# Fitting a helical minibinder to shikimate kinase

A surface that mixes charged and nonpolar groups poses a chemical problem: a binder must cover the oily patches without stranding charges that water would otherwise solvate. The target here was such a protein, shikimate kinase from *Xanthomonas oryzae* pv. *oryzae*, and the binder was a 67-residue minibinder that approached it with two helices and their connecting loop. None of these binders was made or assayed, so all structures and binding effects are predictions.

Target sequence: MNPAPNLVMVGPMGAGKSCIGRRLAERFGLEFVDVDQAIVEQVGSSIPAIFAQHGEAGFRQHEADTLQALLEQDNKLISTGGGTVLDPHNRQRICARGFVVHLHVSVPTQLTRLARDRNRPLLQRADREQLLHAMAAHRTPLYHEVADLSLETDHFSPAEATAQLVLRLAAQWRMSSAPA

Starting binder: VEVKDLNPEDRKKYDHLERMREAVLKAMKESMKHHHHGDEDAIEEDRDLFDMADPLKYLMEQILKNN

The two are predicted to dock like this:
């Protein structure tokens, strides 16, 4: 939305939401918040531990509750996990309280950026590619549904992407939602 | 439809997705042993694992639903 009191970052894994988001938050004087980190801090457990104890639905409930609480505040840049947009209530809340920046990355670039593996690849290369294509097919329409602004990141460093977004946000985003 | 009722082609696809998901779930269980509270990179990796398990489950369910 515009005007909006918050910036919200959406997009697939490997798009640079947290790195670019931190840089943008500094440039615009916003408080940077990573929703996943906020969940872990509030619950006192890791994401896999939350999943083991409460299941996938339990984690999604913590995600939705944390996101809602953050969006009730102002002057934040909120970095969301790639699957946050799957929940229609999350999409409604994001659009109601935030100017939404969608960071796009192509599957080939995702594969390159996510190829950093401490030990062994979790899945075979063909399986990783298949999964990322399936994720993109399902999630990309949802990113477009909520986005006020989209940037393709394939050919930008984080610094270059930030510079582009600073210019476009300065032109397009109005922070204040003060009543008339 | 139930898994046992899938035709051979769909059963092969389902079983492949299930093996992929089992690998992801095993990695999540292993990450629990090395809990890195407050480590931003570890949290991002854990979220990426969670985000892979969810689409795999969705794809498996779509195979059952479309039969």
């Amino acid at each position: 939305m515009n005007p909006a009191p918050n910036l919200v970052m959406v997009g697939p894994m490997g798009a640079g939401k947290s790195c670019i988001g931190r840089r943008l938050a500094e440039r615009f004087g916003l408080e940077f918040v990573d929703v996943d980190q906020a969940i872990v801090e509030q619950v006192g457990s890791s994401i896999p531990a939350i999943f083991a104890q409460h299941g996938e639905a339990g984690f999604r409930q913590h995600e939705a509750d944390t996101l809602q609480a953050l969006l009730e505040q102002d002057n934040k840049l909120i970095s969301t996990g790639g699957g946050t947009v799957l929940d229609p209530h999350n999409r409604q809340r994001i659009c109601a309280r935030g100017f939404v920046v969608h960071l796009h990355v192509s599957v080939p670039t995702q594969l390159t950026r996510l190829a950093r593996d401490r030990n062994r690849p979790l899945l075979q290369r063909a399986d990783r590619e298949q999964l990322l294509h399936a994720m993109a097919a399902h999630r990309t329409p949802l990113y477009h549904e909520v986005a006020d602004l989209s940037l393709e990141t394939d050919h930008f460093s984080p610094a270059e992407a930030t510079a582009q977004l600073v210019l476009r946000l300065a032109a397009q985003w109005r922070m204040s939602s003060a009543p008339a | 439809v139930e898994v046992k009722d899938l035709n051979p082609e769909d059963r092969k696809k389902y079983d492949h997705l299930e093996r992929m998901r089992e690998a992801v779930l095993k990695a999540m269980k292993e990450s629990m042993k090395h809990h890195h509270h407050g480590d931003e990179d570890a949290i991002e990796e854990d979220r990426d694992l969670f985000d892979m398990a969810d689409p795999l489950k969705y794809l498996m369910e779509q195979i059952l639903k479309n039969n």

Each variant was built on, and compared with, the best design so far, called the working design. Substitutions always refer to the binder.

## The charged patch and the rim

The first variant was H35K+D54S. Binder His35, in the loop, had no steady contact, while Asp54, in helix 2, formed a salt bridge with target Arg60 but lay close to the like charge of target Glu56. This binder was predicted to outbind the start and became the working design. Lys35 made no steady contact, and Ser54 hydrogen-bonded to Glu56. Relief of repulsion may have outweighed the lost bridge, although neither substitution was tested alone.

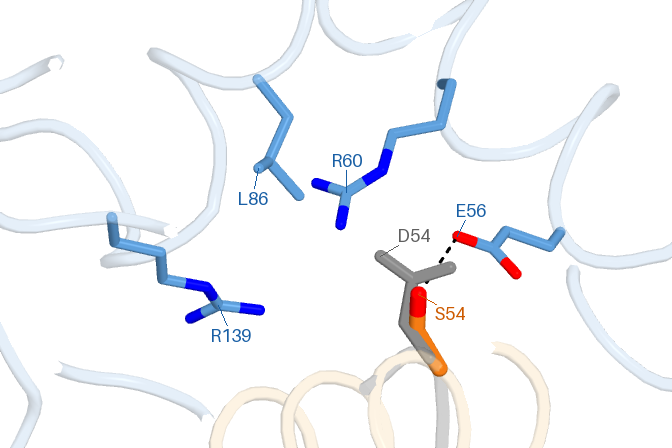
D54S near target Glu56, Arg60, Leu86 and Arg139, with the old side chain gray, the new one orange and target residues blue. Each close-up shows one of several predicted models, with close polar atoms joined by dashes; the discussion ignores those that don't recur across predictions.

M32E+H37Y altered binder Met32, which rested on target Pro48, Ala49 and Ala52, and His37, which had no steady partner. Predicted binding stayed put, and the pair was set aside. Glu32 lost Ala52 while Tyr37 reached target Ser45 and Ser46, possibly an even trade.

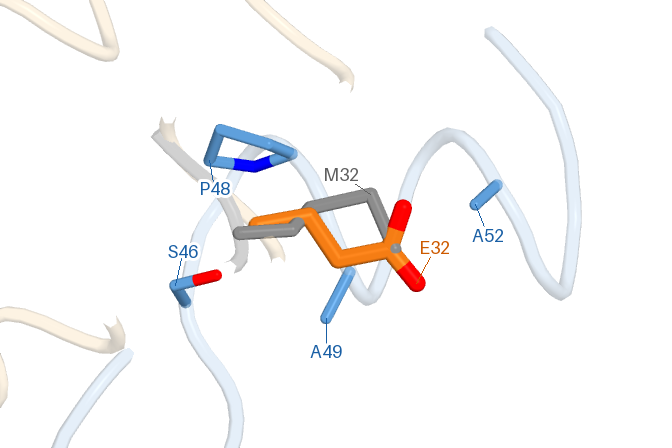
M32E beside target Ser46, Pro48, Ala49 and Ala52.

R47H+D51E+L59V changed helix 2. Binder Arg47 formed salt bridges with target Asp36 and Glu63; Asp51 paired with target Arg60 and Arg139 and hydrogen-bonded to the Gly82 backbone; Leu59 lay against target Ala134. Judged against the working design, the variant conferred greatly diminished predicted binding. His47 hydrogen-bonded to Asp36 but made neither bridge, Glu51 kept both arginines but lost Gly82, and Val59 only grazed Ala134. Histidine, short and mostly neutral, was a plausible culprit.

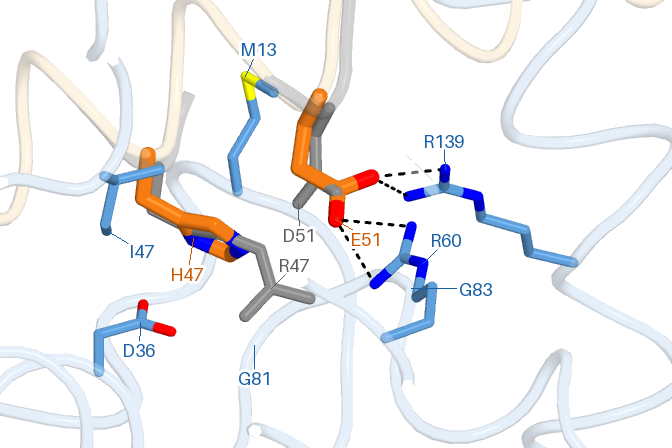
R47H and D51E among target Met13, Asp36, Ile47, Arg60, Gly81, Gly83 and Arg139.

## Around the target's leucine loop

In A23K+E45Y+K57R, binder Ala23 had brushed target Leu122 and Leu123, Glu45 had brushed target Asn119, and Lys57 had no steady contact in the working design. Together the substitutions shifted predicted binding favorably and were carried forward. Lys23 lay against Leu123, Tyr45 met target Arg118, and Arg57 formed a salt bridge with target Glu56. Binder His37 also reached target Val40. Added packing and charge pairing could both have contributed.

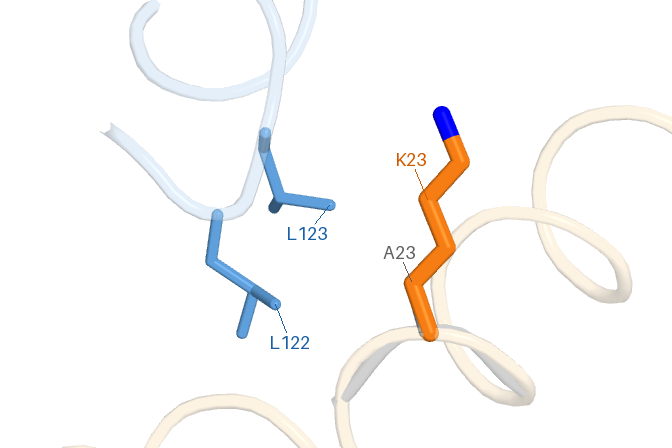
A23K beside target Leu122 and Leu123.

L17D+L49F replaced binder Leu17 and Leu49, which only skimmed target Gln130 and Leu122, respectively. This binder was predicted to underperform the working design by a wide margin. It could not be placed reliably on the target, so its contacts were unknown. A new charge or a bulkier ring might have disturbed the binder's own packing.

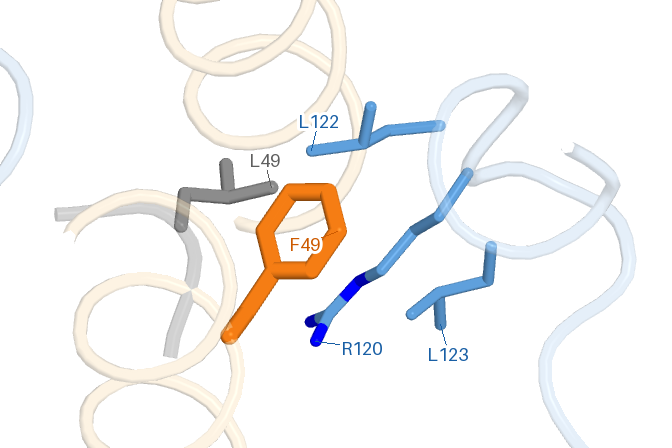
L49F with target Arg120, Leu122 and Leu123.

R21Y+D48N+M52G involved binder Arg21, marginally touching target Phe51; Asp48, on target Met13; and Met52, on target Leu131. Predicted binding went down. Tyr21 remained marginal, Asn48 and Gly52 made only glancing contacts, and binder Val24, Tyr45 and Asp51 lost target Leu122, Arg118 and Arg139, respectively. Glycine offers no side chain and destabilizes helices, which may explain part of the loss.

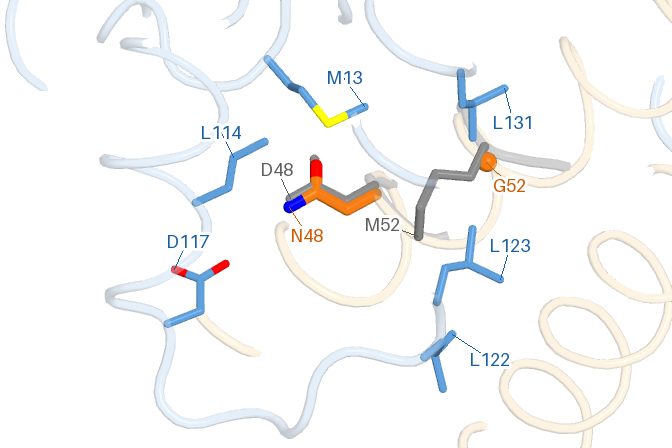
D48N and M52G among target Met13, Leu114, Asp117, Leu122, Leu123 and Leu131.

R21K+L49A returned to binder Arg21 and Leu49, with their faint contacts to target Phe51 and Leu122. Relative to the working design, it conferred much weaker predicted binding. Lys21 had no steady contact. Binder Ala49 and Tyr45 settled on Leu122, but Val24 left it, and His37 and Arg47 lost target Val40 and Gly81, respectively. These shifts hardly explained so large a drop; Leu49 may have supported the binder's fold.

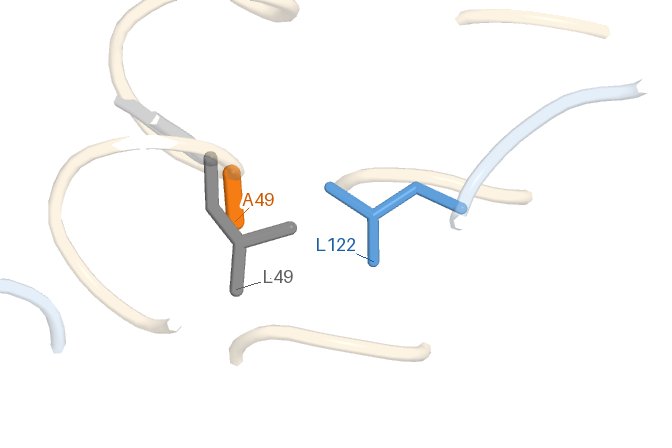
L49A beside target Leu122.

## The ends of helix 2 and its central face

G38K+Y58M changed binder Gly38, a loop residue without steady contacts, and Tyr58, which leaned on target His138. The pair left predicted binding where it was and was not kept. Met58 still covered His138, suggesting that a ring was unnecessary there. Lys38 grazed target Val40 as binder His37 withdrew from it.

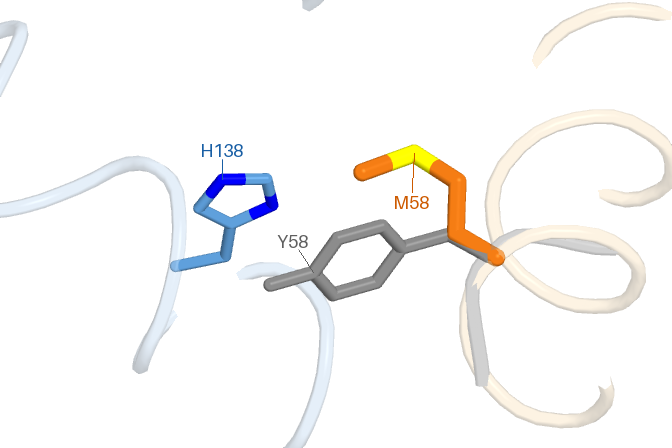
Y58M beside target His138.

Y45L+L56M replaced binder Tyr45, on target Arg118, and Leu56, on target Leu131. The resulting binder was expected to underperform the working design. Both contacts survived, and Met56 added target Leu123, which binder Lys23 relinquished. The contacts gave no clear reason for the decline.

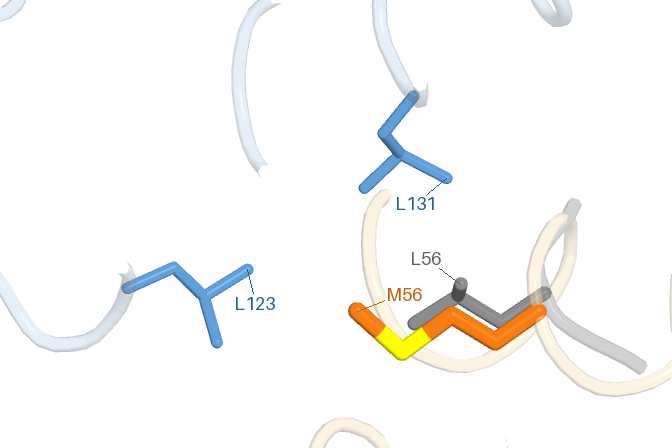
L56M with target Leu123 and Leu131.

L17T+R47K altered binder Leu17, at the fringe of target Gln130, and Arg47, which bridged target Asp36 and Glu63. Computed binding fell. Thr17 had no steady contact, and Lys47 kept Asp36 but lost Glu63 and target Gly81. Binder Lys23 and Asp51 also lost target Leu123 and Arg139, respectively. Like histidine, lysine apparently could not span both carboxylates as arginine's broad guanidinium group did.

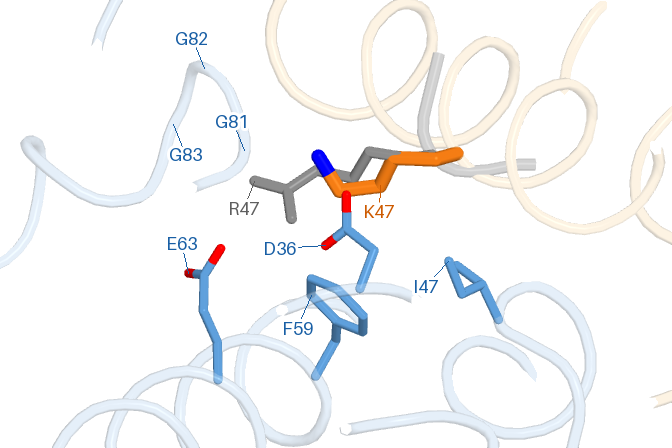
R47K among target Asp36, Ile47, Phe59, Glu63 and Gly81 to Gly83.

In A53Y+P55V, binder Ala53 had no steady contact, and Pro55 sat against target Leu131 and Met135. Compared with the working design, the pair conferred improved predicted binding and was adopted. Tyr53 covered target Phe51 and Glu56, and Val55 added target Ala134. Binder Met52 gained Met135 and Ser54 gained a hydrogen bond to target Arg60, although Arg47 lost target Phe59. Broader nonpolar coverage probably helped, as might replacing a proline within a helix.

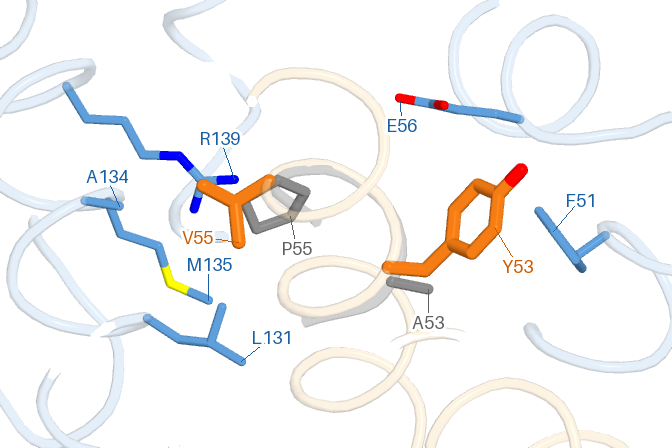
A53Y and P55V among target Phe51, Glu56, Leu131, Ala134, Met135 and Arg139.

## The connecting loop and the polar contacts

H37Y+D51E changed binder His37, now resting on target Gly44, and Asp51, now paired only with target Arg139. Predicted binding remained where it was, and the working design stood. Tyr37 spread over target Val40, Gly44 and Ser45 and hydrogen-bonded to the Gly44 backbone. Glu51 added target Arg60 and the Gly83 backbone but approached target Glu63, whose repulsion may have offset the gains. This tolerance suggested that R47H or L59V had caused the earlier large loss.

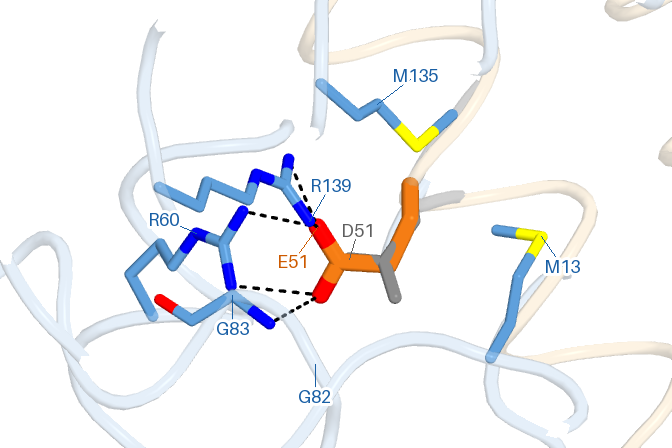
D51E among target Met13, Arg60, Gly82, Gly83, Met135 and Arg139.

E40A+Y45V+F50E replaced binder Glu40, paired with target Arg22; Tyr45, by now without steady contact; and Phe50, nestled among target Ile47, Phe51, Glu56, Phe59 and Arg60. This binder was predicted to fall short of the working design. Ala40 lost the bridge, and Val45 found no partner. Glu50 paired with Arg60 but lost Phe51 and brought a like charge near Glu56. Putting a carboxylate in this partly nonpolar pocket was probably costly, though the lost bridge may also have mattered.

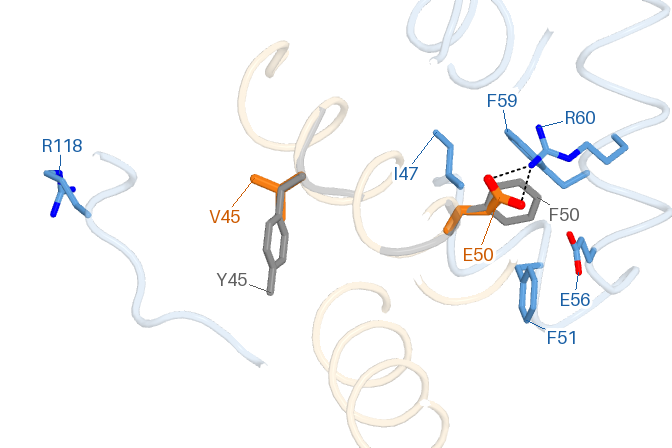
F50E and Y45V with target Ile47, Phe51, Glu56, Phe59, Arg60 and Arg118.

E22D+M32E changed binder Glu22, which lacked steady contacts, and Met32, on target Pro48, Ala49 and Ala52. Modelled binding held level, and neither substitution was retained. Asp22 remained unengaged, while Glu32 exchanged Ala52 for a backbone hydrogen bond to target Ser46. This position seemed exposed enough to accept a charge.

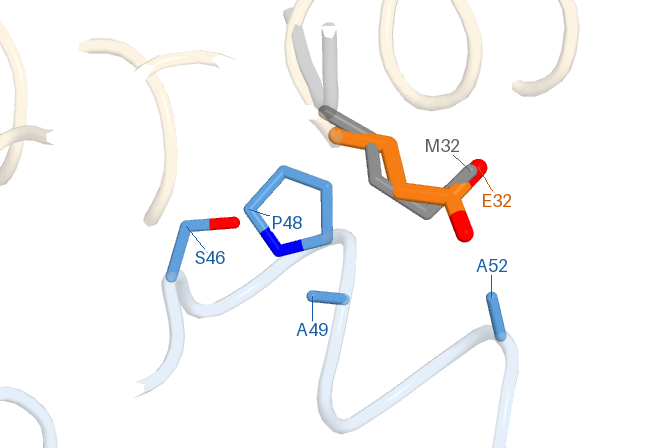
M32E with target Ser46, Pro48, Ala49 and Ala52.

M32E+D51E combined substitutions at binder Met32, on that same patch, and Asp51, paired with target Arg139. Against the working design, it conferred no appreciable change in predicted binding and was set aside. Glu32 hydrogen-bonded to target Ser46 but left Ala49, and Glu51 again added target Arg60 and Gly83. The cost of stripping water from these polar groups may have cancelled their benefit.

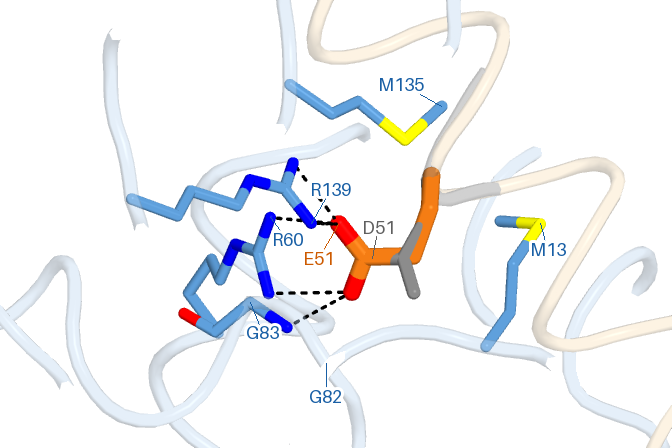
D51E near target Met13, Arg60, Gly82, Gly83, Met135 and Arg139.

H37Y+D39S altered binder His37, on target Gly44, and Asp39, which had no steady contact. Placed in the working design, the pair left predicted binding essentially unmoved and was not adopted. Tyr37 covered target Val40 and Gly44 to Ser46, Ser39 found no partner, and binder Glu40 lost target Gln37. Extra contact along this rim appeared to be worth little.

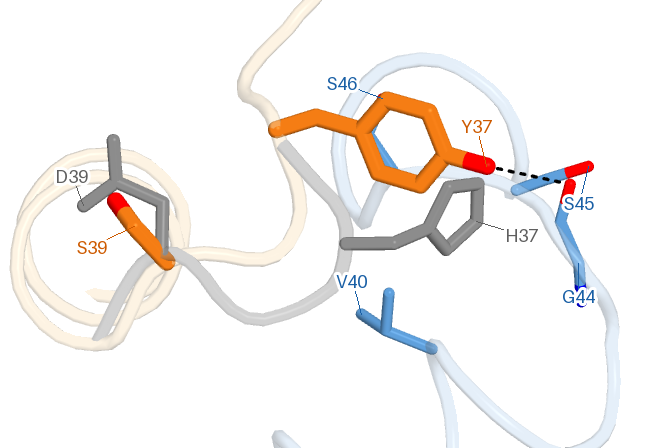
H37Y and D39S near target Val40, Gly44, Ser45 and Ser46, with the old binder laid onto the new pose.

## The interface as a whole

The best design carried A23K+H35K+E45Y+A53Y+D54S+P55V+K57R. It was predicted to bind far better than the start, with a confidently modelled interface.

Final binder: VEVKDLNPEDRKKYDHLERMREKVLKAMKESMKHKHHGDEDAIEYDRDLFDMYSVLRYLMEQILKNN

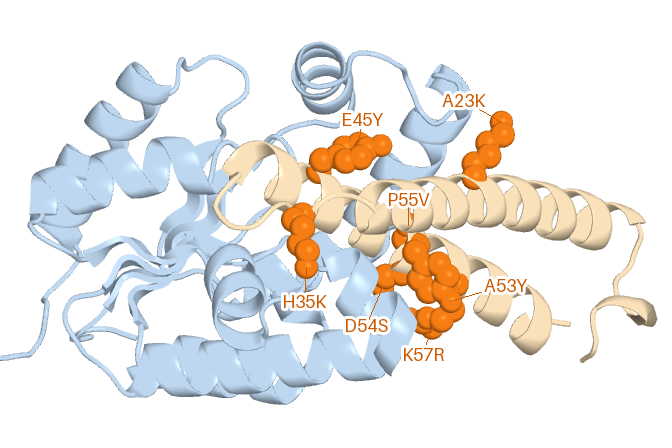
The final complex, with the target pale blue, the binder pale orange and side chains that differ from the start as orange spheres.

Because substitutions came in groups, individual preferences remained inferences. The predictions favored an interface centered on binder helix 2, with arginine at position 47 spanning target Asp36 and Glu63, an aromatic ring at 50 among target Ile47, Phe51 and Phe59, and either acidic residue at 51 facing target Arg139. Near target Glu56, they favored binder Tyr53, a neutral hydrogen-bonding residue at 54 and a positive one at 57. Nonpolar side chains at binder positions 52, 55, 56 and 59 suited the target's Leu131, Ala134 and Met135 patch, while helix 1 covered target Pro48, Phe51, Leu122 and Leu123.

Binder positions 32, 37 and 58 tolerated the alternatives tried. The predictions argued against replacing binder Arg47, placing acids beside target Glu56, introducing glycine at binder position 52, or treating binder Leu17 and Leu49 as expendable because they made so little contact with the target.